# Substitutions in a nanobody against a DUF465 domain-containing protein

The target was a DUF465 domain-containing protein, with the sequence: MAEQDERELQAELARLQQEHRDLDAAIDALHQSPAPDLLRLQRLKKRKLLLRDRIAFIEDQITPDIIA

The starting binder was a nanobody (VHH) of 123 residues: QVQLQESGGGLVQAGGSLRLSCTTSGRGLRGIAVSWFRQAPGEEREFVGAISGLRGYTYYADSVKGRFTISRDNAKNTFYLQMNSLKTEDTAVYYCAALVMTGPSIGDTEEYWGQGTQVTVSS

Modelled complex:
Amino acid sequence: MAEQDERELQAELARLQQEHRDLDAAIDALHQSPAPDLLRLQRLKKRKLLLRDRIAFIEDQITPDIIA
Amino acid sequence: QVQLQESGGGLVQAGGSLRLSCTTSGRGLRGIAVSWFRQAPGEEREFVGAISGLRGYTYYADSVKGRFTISRDNAKNTFYLQMNSLKTEDTAVYYCAALVMTGPSIGDTEEYWGQGTQVTVSS
């Protein structure tokens, strides 16, 4: 893997990890609401699932030396 | 465009089991999360559970935890809802819905719905 490609993947990973933290905070805030918007909560949770998959995909691209 | 087709609904006695399938079709999917919803007559649509397409991360509504399991078969582009210990209150039309990543950003997503499959639990 070229060094520039790895730096780009590392930068994307950092952005996605920050988005994941932001999404967790938003979900926590909705849970603490006395009348939570359940539809919005489910939308955020679904986006969190996609984000976890994308993070895992990027991490696999950065760590190619997994020996079977 | 993504198309979803549910199957596997039917009539089952209380305490029984049933497995629903949601077959997805589409090209170039970068990421997908599938959720199951259900709607009984006169009720609002209720979330049942969800699964991510790559790593299989799941979460469930409290009403079905321990009884329902969502799984996937990526080779068949199919997601499953295994329903065990069925109760009459599980009677509903069950829908699968896909949230699909269409671009490189998590904000670039689209949602697609199936037409639903009827599950009837008799006492």

The site lay on a helical surface of the target. It included the basic K45, K46, R47 and R52, the nonpolar L49, L50, L51, A56 and F57, the acidic E12, E19, D53 and D60, and the polar Q42. Numbering runs sequentially along each chain and follows no antibody scheme.

Every structure and binding outcome described here was computed, not measured. Each trial altered the current lead, the best design up to that point, and was compared with it.

## Trial 1: L29F + R55G

L29 in the binder's CDR1 had no steady partner, while R55 in CDR2 rested on target A56 and hydrogen-bonded through its backbone to target D53. The variant was predicted to bind far more loosely. No reliable complex emerged, and this trial alone could not apportion the loss between the substitutions.

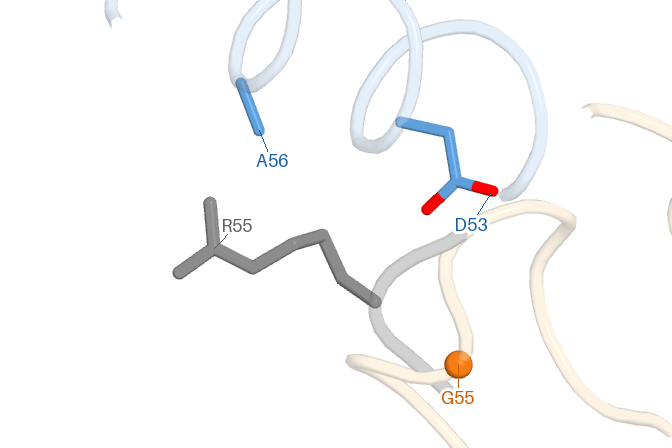
R55G laid onto the earlier pose near target D53 and A56, with the old side chain gray, the new one orange and target residues blue. Throughout, dashed lines are the polar contacts of just the one model drawn; a bond that most other predictions lack is treated as absent in the text.

## Trial 2: Y59D

Y59 in CDR2 hydrogen-bonded to target Q42 and lay against target K45 and L49. In the prediction, Y59D made little difference to binding, and it was not kept. The aspartate only grazed target K45, while binder M101 gained contact with target L50. The tyrosine's contacts therefore seemed dispensable or readily offset.

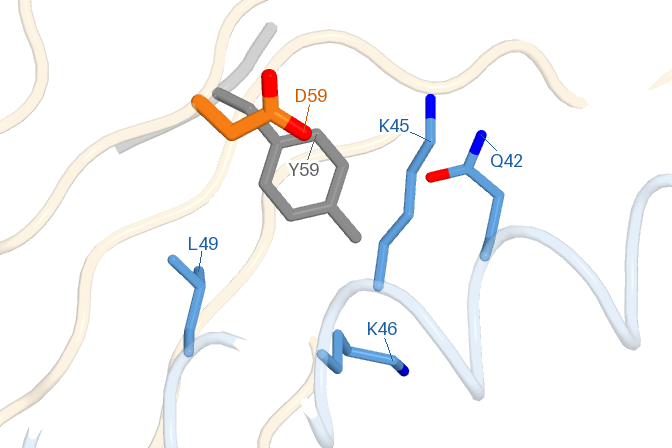
Y59D beside target Q42, K45, K46 and L49.

## Trial 3: L54R

L54 in CDR2 lay against target D53 and F57, and its backbone hydrogen-bonded to that aspartate. L54R appeared strongly detrimental to predicted binding. The variant could not be placed with confidence. Although an acid was nearby, the position probably needed a nonpolar partner for the aromatic ring, and the target's own R54 may have repelled the new charge.

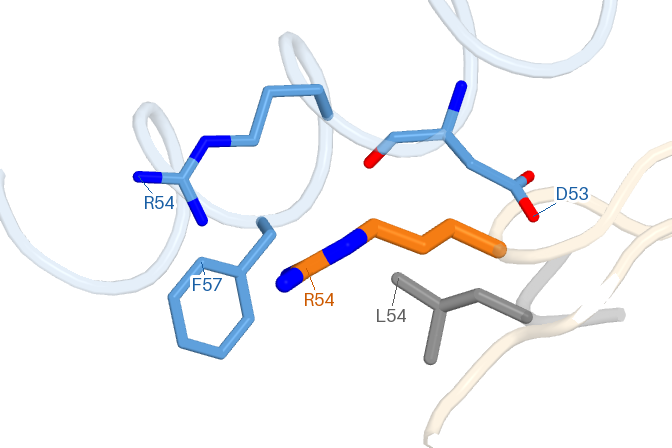
L54R laid onto the earlier pose, with target D53, R54 and F57.

## Trial 4: L99F + E111Q

In CDR3, L99 touched target K46, R47 and L50, and E111 formed a salt bridge with target K46. Modelled binding became much looser, with no dependable arrangement of the chains. Crowding by the ring, loss of the charge pair, or both could have been responsible.

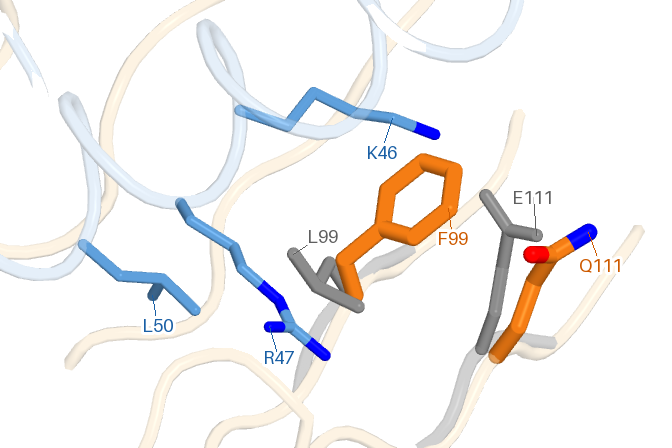
L99F + E111Q laid onto the earlier pose, with target K46, R47 and L50.

## Trial 5: I106L

I106 in CDR3 sat against target E19, L50 and L51. I106L was a large loss for computed binding and left the binder's placement uncertain. Leucine matches isoleucine in size but branches farther from the backbone, so shape seemed to matter here, whether for packing or for loop conformation.

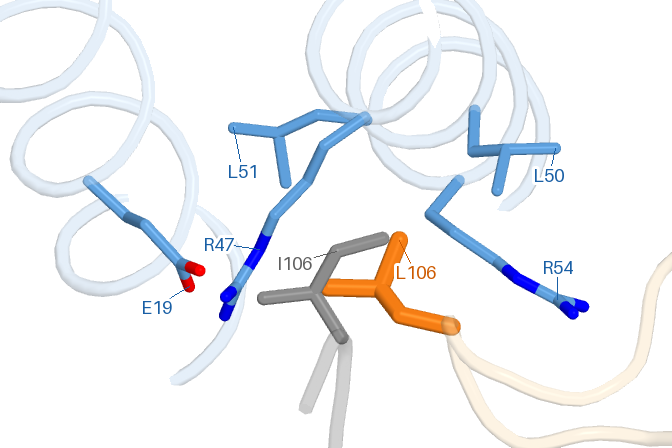
I106L among target E19, R47, L50, L51 and R54.

## Trial 6: I106V + G107N

This pair shortened the same isoleucine and added a side chain at binder G107, which had no consistent target contact. It appeared beneficial to predicted binding and became the current lead.

V106 kept target L50 and L51 but no longer reached E19. Binder N107 brushed target R47, and binder M101 settled on target L50. Valine retains isoleucine's branch next to the backbone, which may explain why it was accommodated where leucine was not. Neither substitution was tested alone, so the gain belonged to the pair.

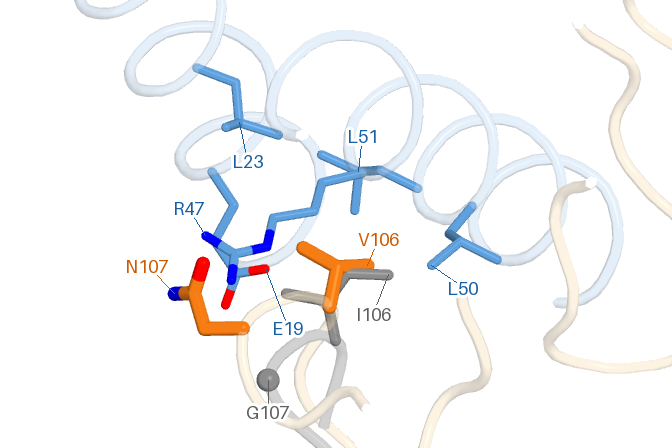
I106V + G107N with target E19, L23, R47, L50 and L51.

## Trial 7: G53P + R55S

Binder G53 and R55 both made backbone hydrogen bonds to target D53. In the current lead, R55 also leaned on target D53 and A56 and formed a salt bridge with target D60. The variant was predicted to bind far more weakly and gave no trustworthy complex. Proline might have distorted CDR2, and serine could not replace the charge pair, but the effects were not separated here.

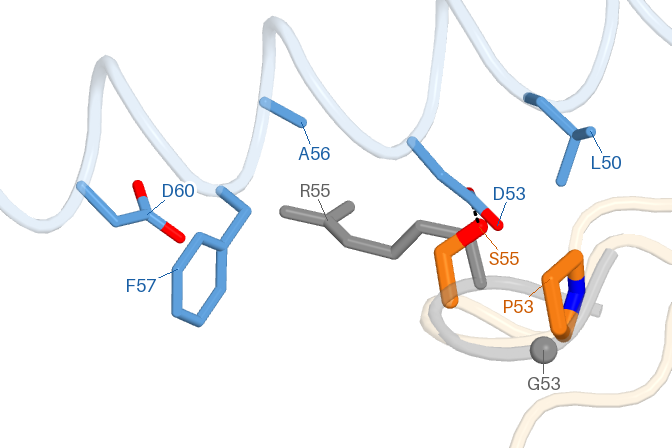
G53P + R55S with target L50, D53, A56, F57 and D60.

## Trial 8: R55L + A97Q

Binder R55, the partner of target D60, was changed along with A97, which just reached target K46 from the base of CDR3. The pair was a loss for modelled binding.

L55 preserved the backbone bond and the contact with target A56, but not the salt bridge. Q97 hydrogen-bonded to target K46, while binder A33 and S35 lost their contacts with that lysine, including a hydrogen bond from S35. The new bond thus seemed merely to replace an old one, and either substitution could have caused the decline.

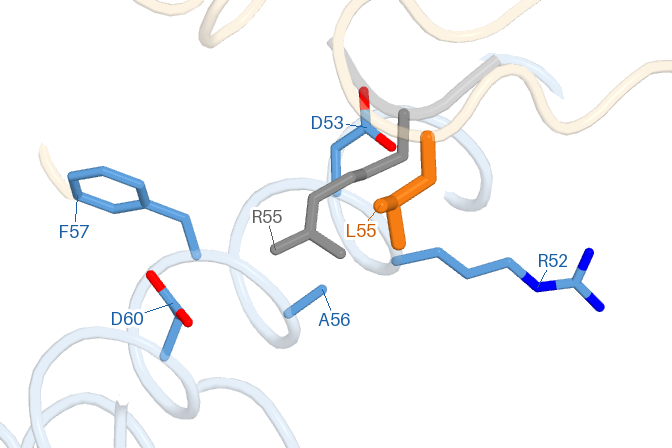
R55L with target R52, D53, A56, F57 and D60.

## Trial 9: Y57R

Y57 in CDR2 lay along target R52. Y57R appeared highly detrimental to computed binding, and no convincing complex was found. An aromatic ring can pack favorably against arginine, whereas a second arginine probably introduced repulsion.

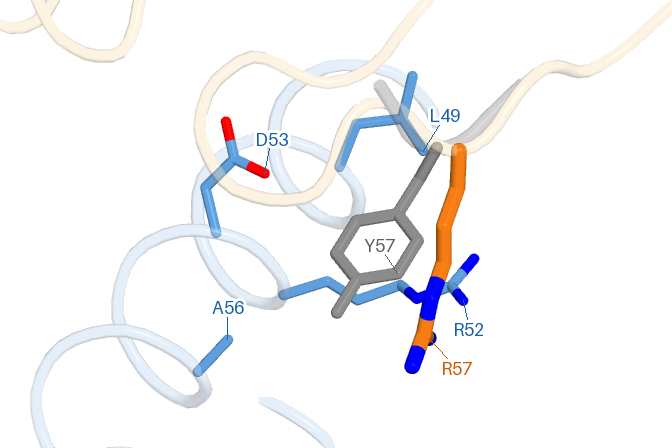
Y57R laid onto the earlier pose, with target L49, R52, D53 and A56.

## Trial 10: A97Y

Binder A97 made only glancing contact with target K46. With tyrosine there, the binder was expected to hold the target much more loosely. Its position was unresolved, but a plausible inference was that there was little room beside the lysine, consistent with the contacts displaced in the glutamine variant.

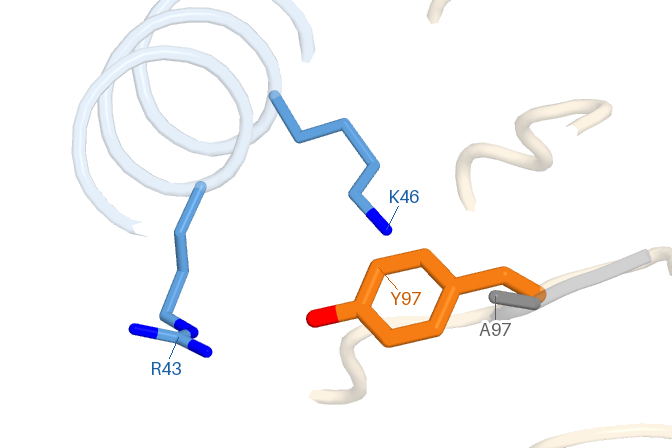
A97Y laid onto the earlier pose, with target R43 and K46.

## Trial 11: S52F

S52 in CDR2 touched target L49 and hydrogen-bonded to target D53. S52F was a heavy loss for predicted binding and yielded no reliable structure of the complex. Phenylalanine removed the hydroxyl and probably demanded more space than this close approach allowed.

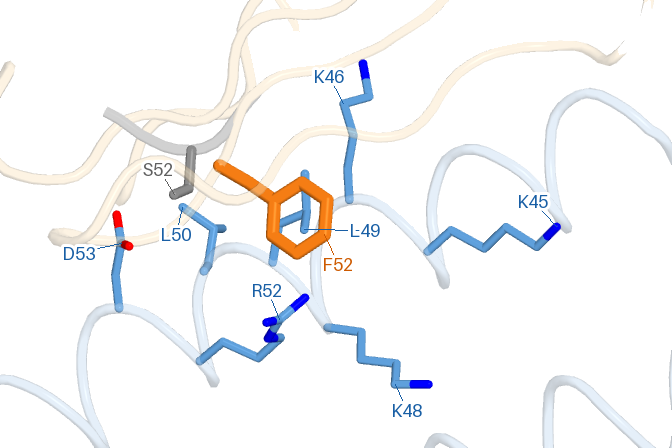
S52F laid onto the earlier pose, with target residues including L49, R52 and D53.

## Trial 12: G53P

Binder G53, whose backbone bonded to target D53, was now changed alone. G53P appeared severely detrimental to modelled binding, with no confident placement. Proline lacks a backbone amide hydrogen and restricts loop geometry, either of which could have disrupted the bond. The accompanying R55S had therefore not been necessary for a large loss.

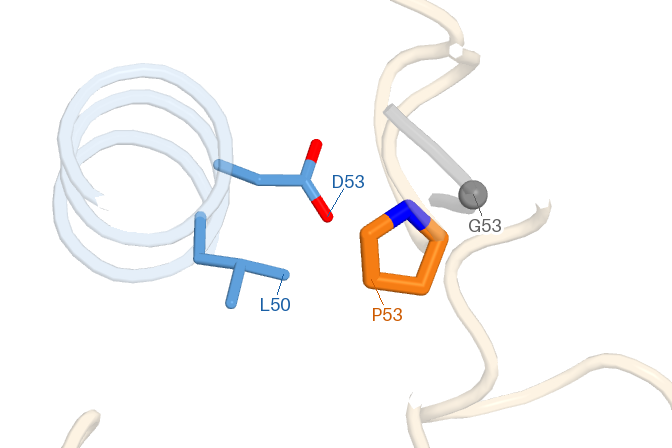
G53P beside target L50 and D53.

## Trial 13: R30W

R30 in CDR1 rested on target F57 in the current lead. The tryptophan variant was predicted to bind about equally well and was not adopted. W30 left the phenylalanine and only skimmed target R54, suggesting that the arginine's contact contributed little on balance.

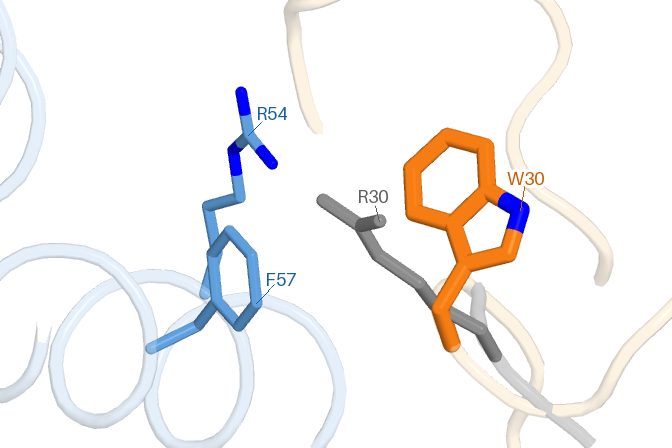
R30W near target R54 and F57.

## Trial 14: A33L

A33 in CDR1 touched target K46 and L50. A33L was a gain for computed binding and was carried forward.

L33 lay against target K46 and L49. Binder F47, in the framework, gained packing against target K46, as did binder S52 and Y57 against target D53. Binder S35 lost its contacts with the lysine, and binder R55 its packing against the aspartate. The larger nonpolar side chain probably filled space and seated the neighboring residues more snugly.

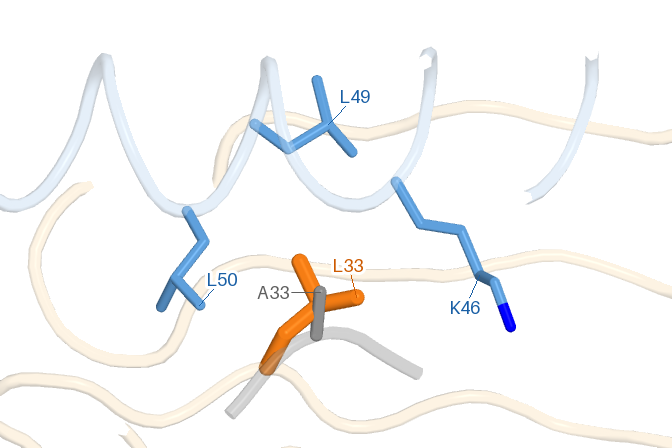
A33L with target K46, L49 and L50.

## Trial 15: L33V

The binder's new L33, in contact with target K46 and L49, was shortened to valine. L33V appeared inconsequential for predicted binding, so leucine stayed. V33 touched both residues and also target L50. Either branched side chain seemed able to supply the bulk that alanine lacked.

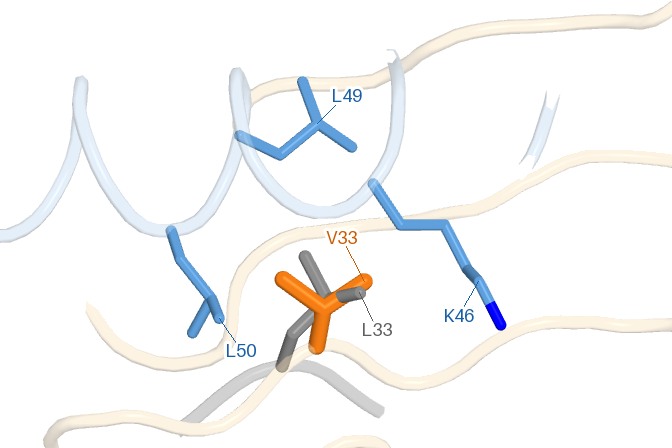
L33V with target K46, L49 and L50.

## Trial 16: L99E

In the current lead, L99 of CDR3 lay against target R47 and L50. The glutamate variant was predicted to bind more tightly and became the current lead. E99 formed salt bridges with target K46 and R47. Pairing with these adjacent positive charges apparently outweighed the lost nonpolar contact, an option that the earlier phenylalanine had not offered.

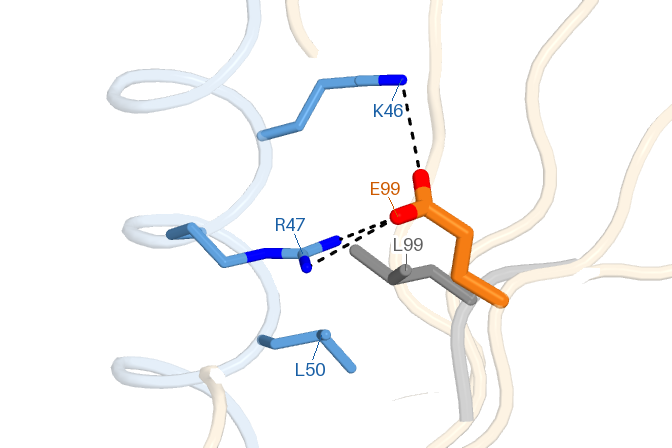
L99E with target K46, R47 and L50.

## Trial 17: R30G + V106G

Binder R30 touched target F57, and binder V106 covered target L50 and L51. Removing both side chains was a major loss for modelled binding. Neither glycine kept a steady contact, and binder L54 lost its packing against target D53. The earlier tolerance at position 30 and sensitivity at 106 made V106G the likelier cause, although it was not isolated.

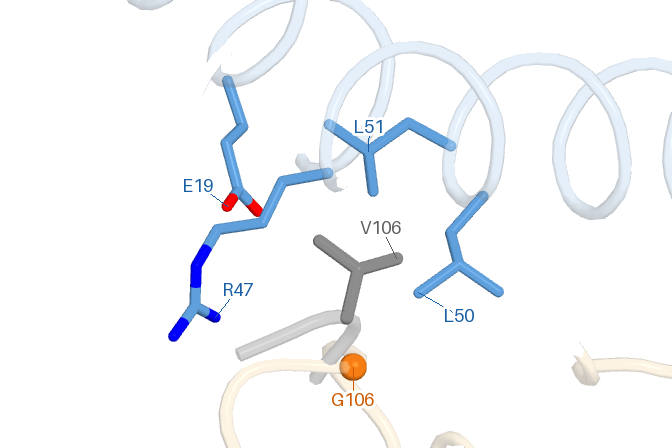
V106G with target E19, R47, L50 and L51.

## Trial 18: T109S

T109 in CDR3 only brushed target R47 and L50. T109S appeared detrimental to computed binding. The serine had no lasting contact, and binder E99 lost its salt bridge with target K46. Threonine's methyl group may have helped hold the loop in position for that charge pair.

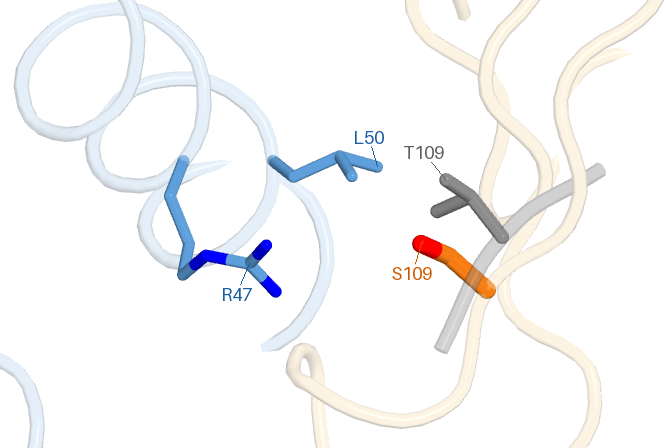
T109S near target R47 and L50.

## Trial 19: R55G

Binder R55 engaged target D53 through its backbone, touched target A56 and paired with target D60. With glycine as the sole change, predicted binding was far looser. Only the backbone bond survived. The side chain therefore seemed important in its own right, though glycine's flexibility may also have loosened CDR2.

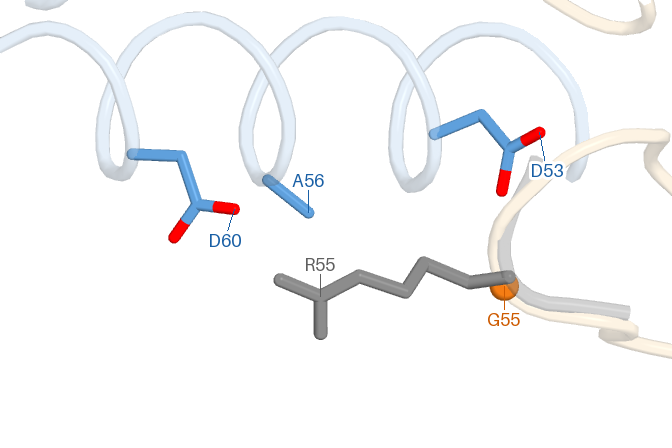
R55G with target D53, A56 and D60.

## The final design

The best design overall came from trial 16 and carried A33L + L99E + I106V + G107N: QVQLQESGGGLVQAGGSLRLSCTTSGRGLRGILVSWFRQAPGEEREFVGAISGLRGYTYYADSVKGRFTISRDNAKNTFYLQMNSLKTEDTAVYYCAAEVMTGPSVNDTEEYWGQGTQVTVSS

It was predicted to bind far better than the starting design, with moderate confidence in the modelled interface.

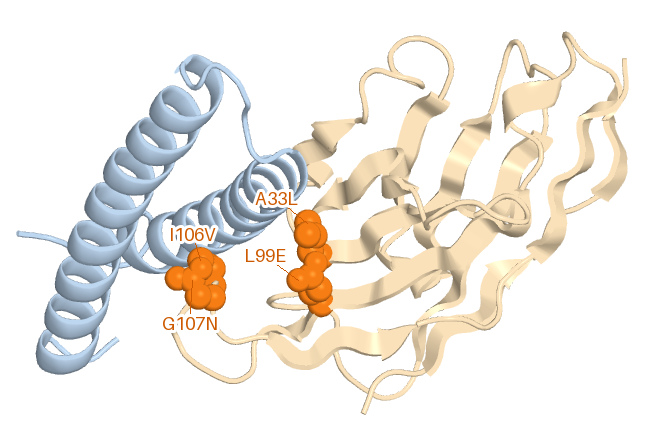
The whole final complex, with the target pale blue, the binder pale orange and side chains that differ from the start as orange spheres.

## What this target wants from a binder

The predictions favored a CDR2 gathered around target D53, with hydrogen bonds from binder S52 and the backbone of G53, L54 and R55. That meant a small polar residue at 52, glycine at 53, leucine against target F57, arginine reaching target D60, and tyrosine at 57 against target R52.

Elsewhere they favored leucine or valine at binder position 33, glutamate at 99 facing target K46 and R47, and threonine at 109. Position 106 suited a nonpolar side chain branched next to the backbone, set against target L50 and L51, and did best as valine together with N107. Binder positions 30 and 59 each tolerated a very different residue.

The predictions argued against large rings at binder positions 52 and 97, proline at 53, arginine at 54 or 57, and loss of the arginine at 55. Even the conservative I106L and T109S weakened computed binding, so chemical similarity alone was a poor guide in CDR3.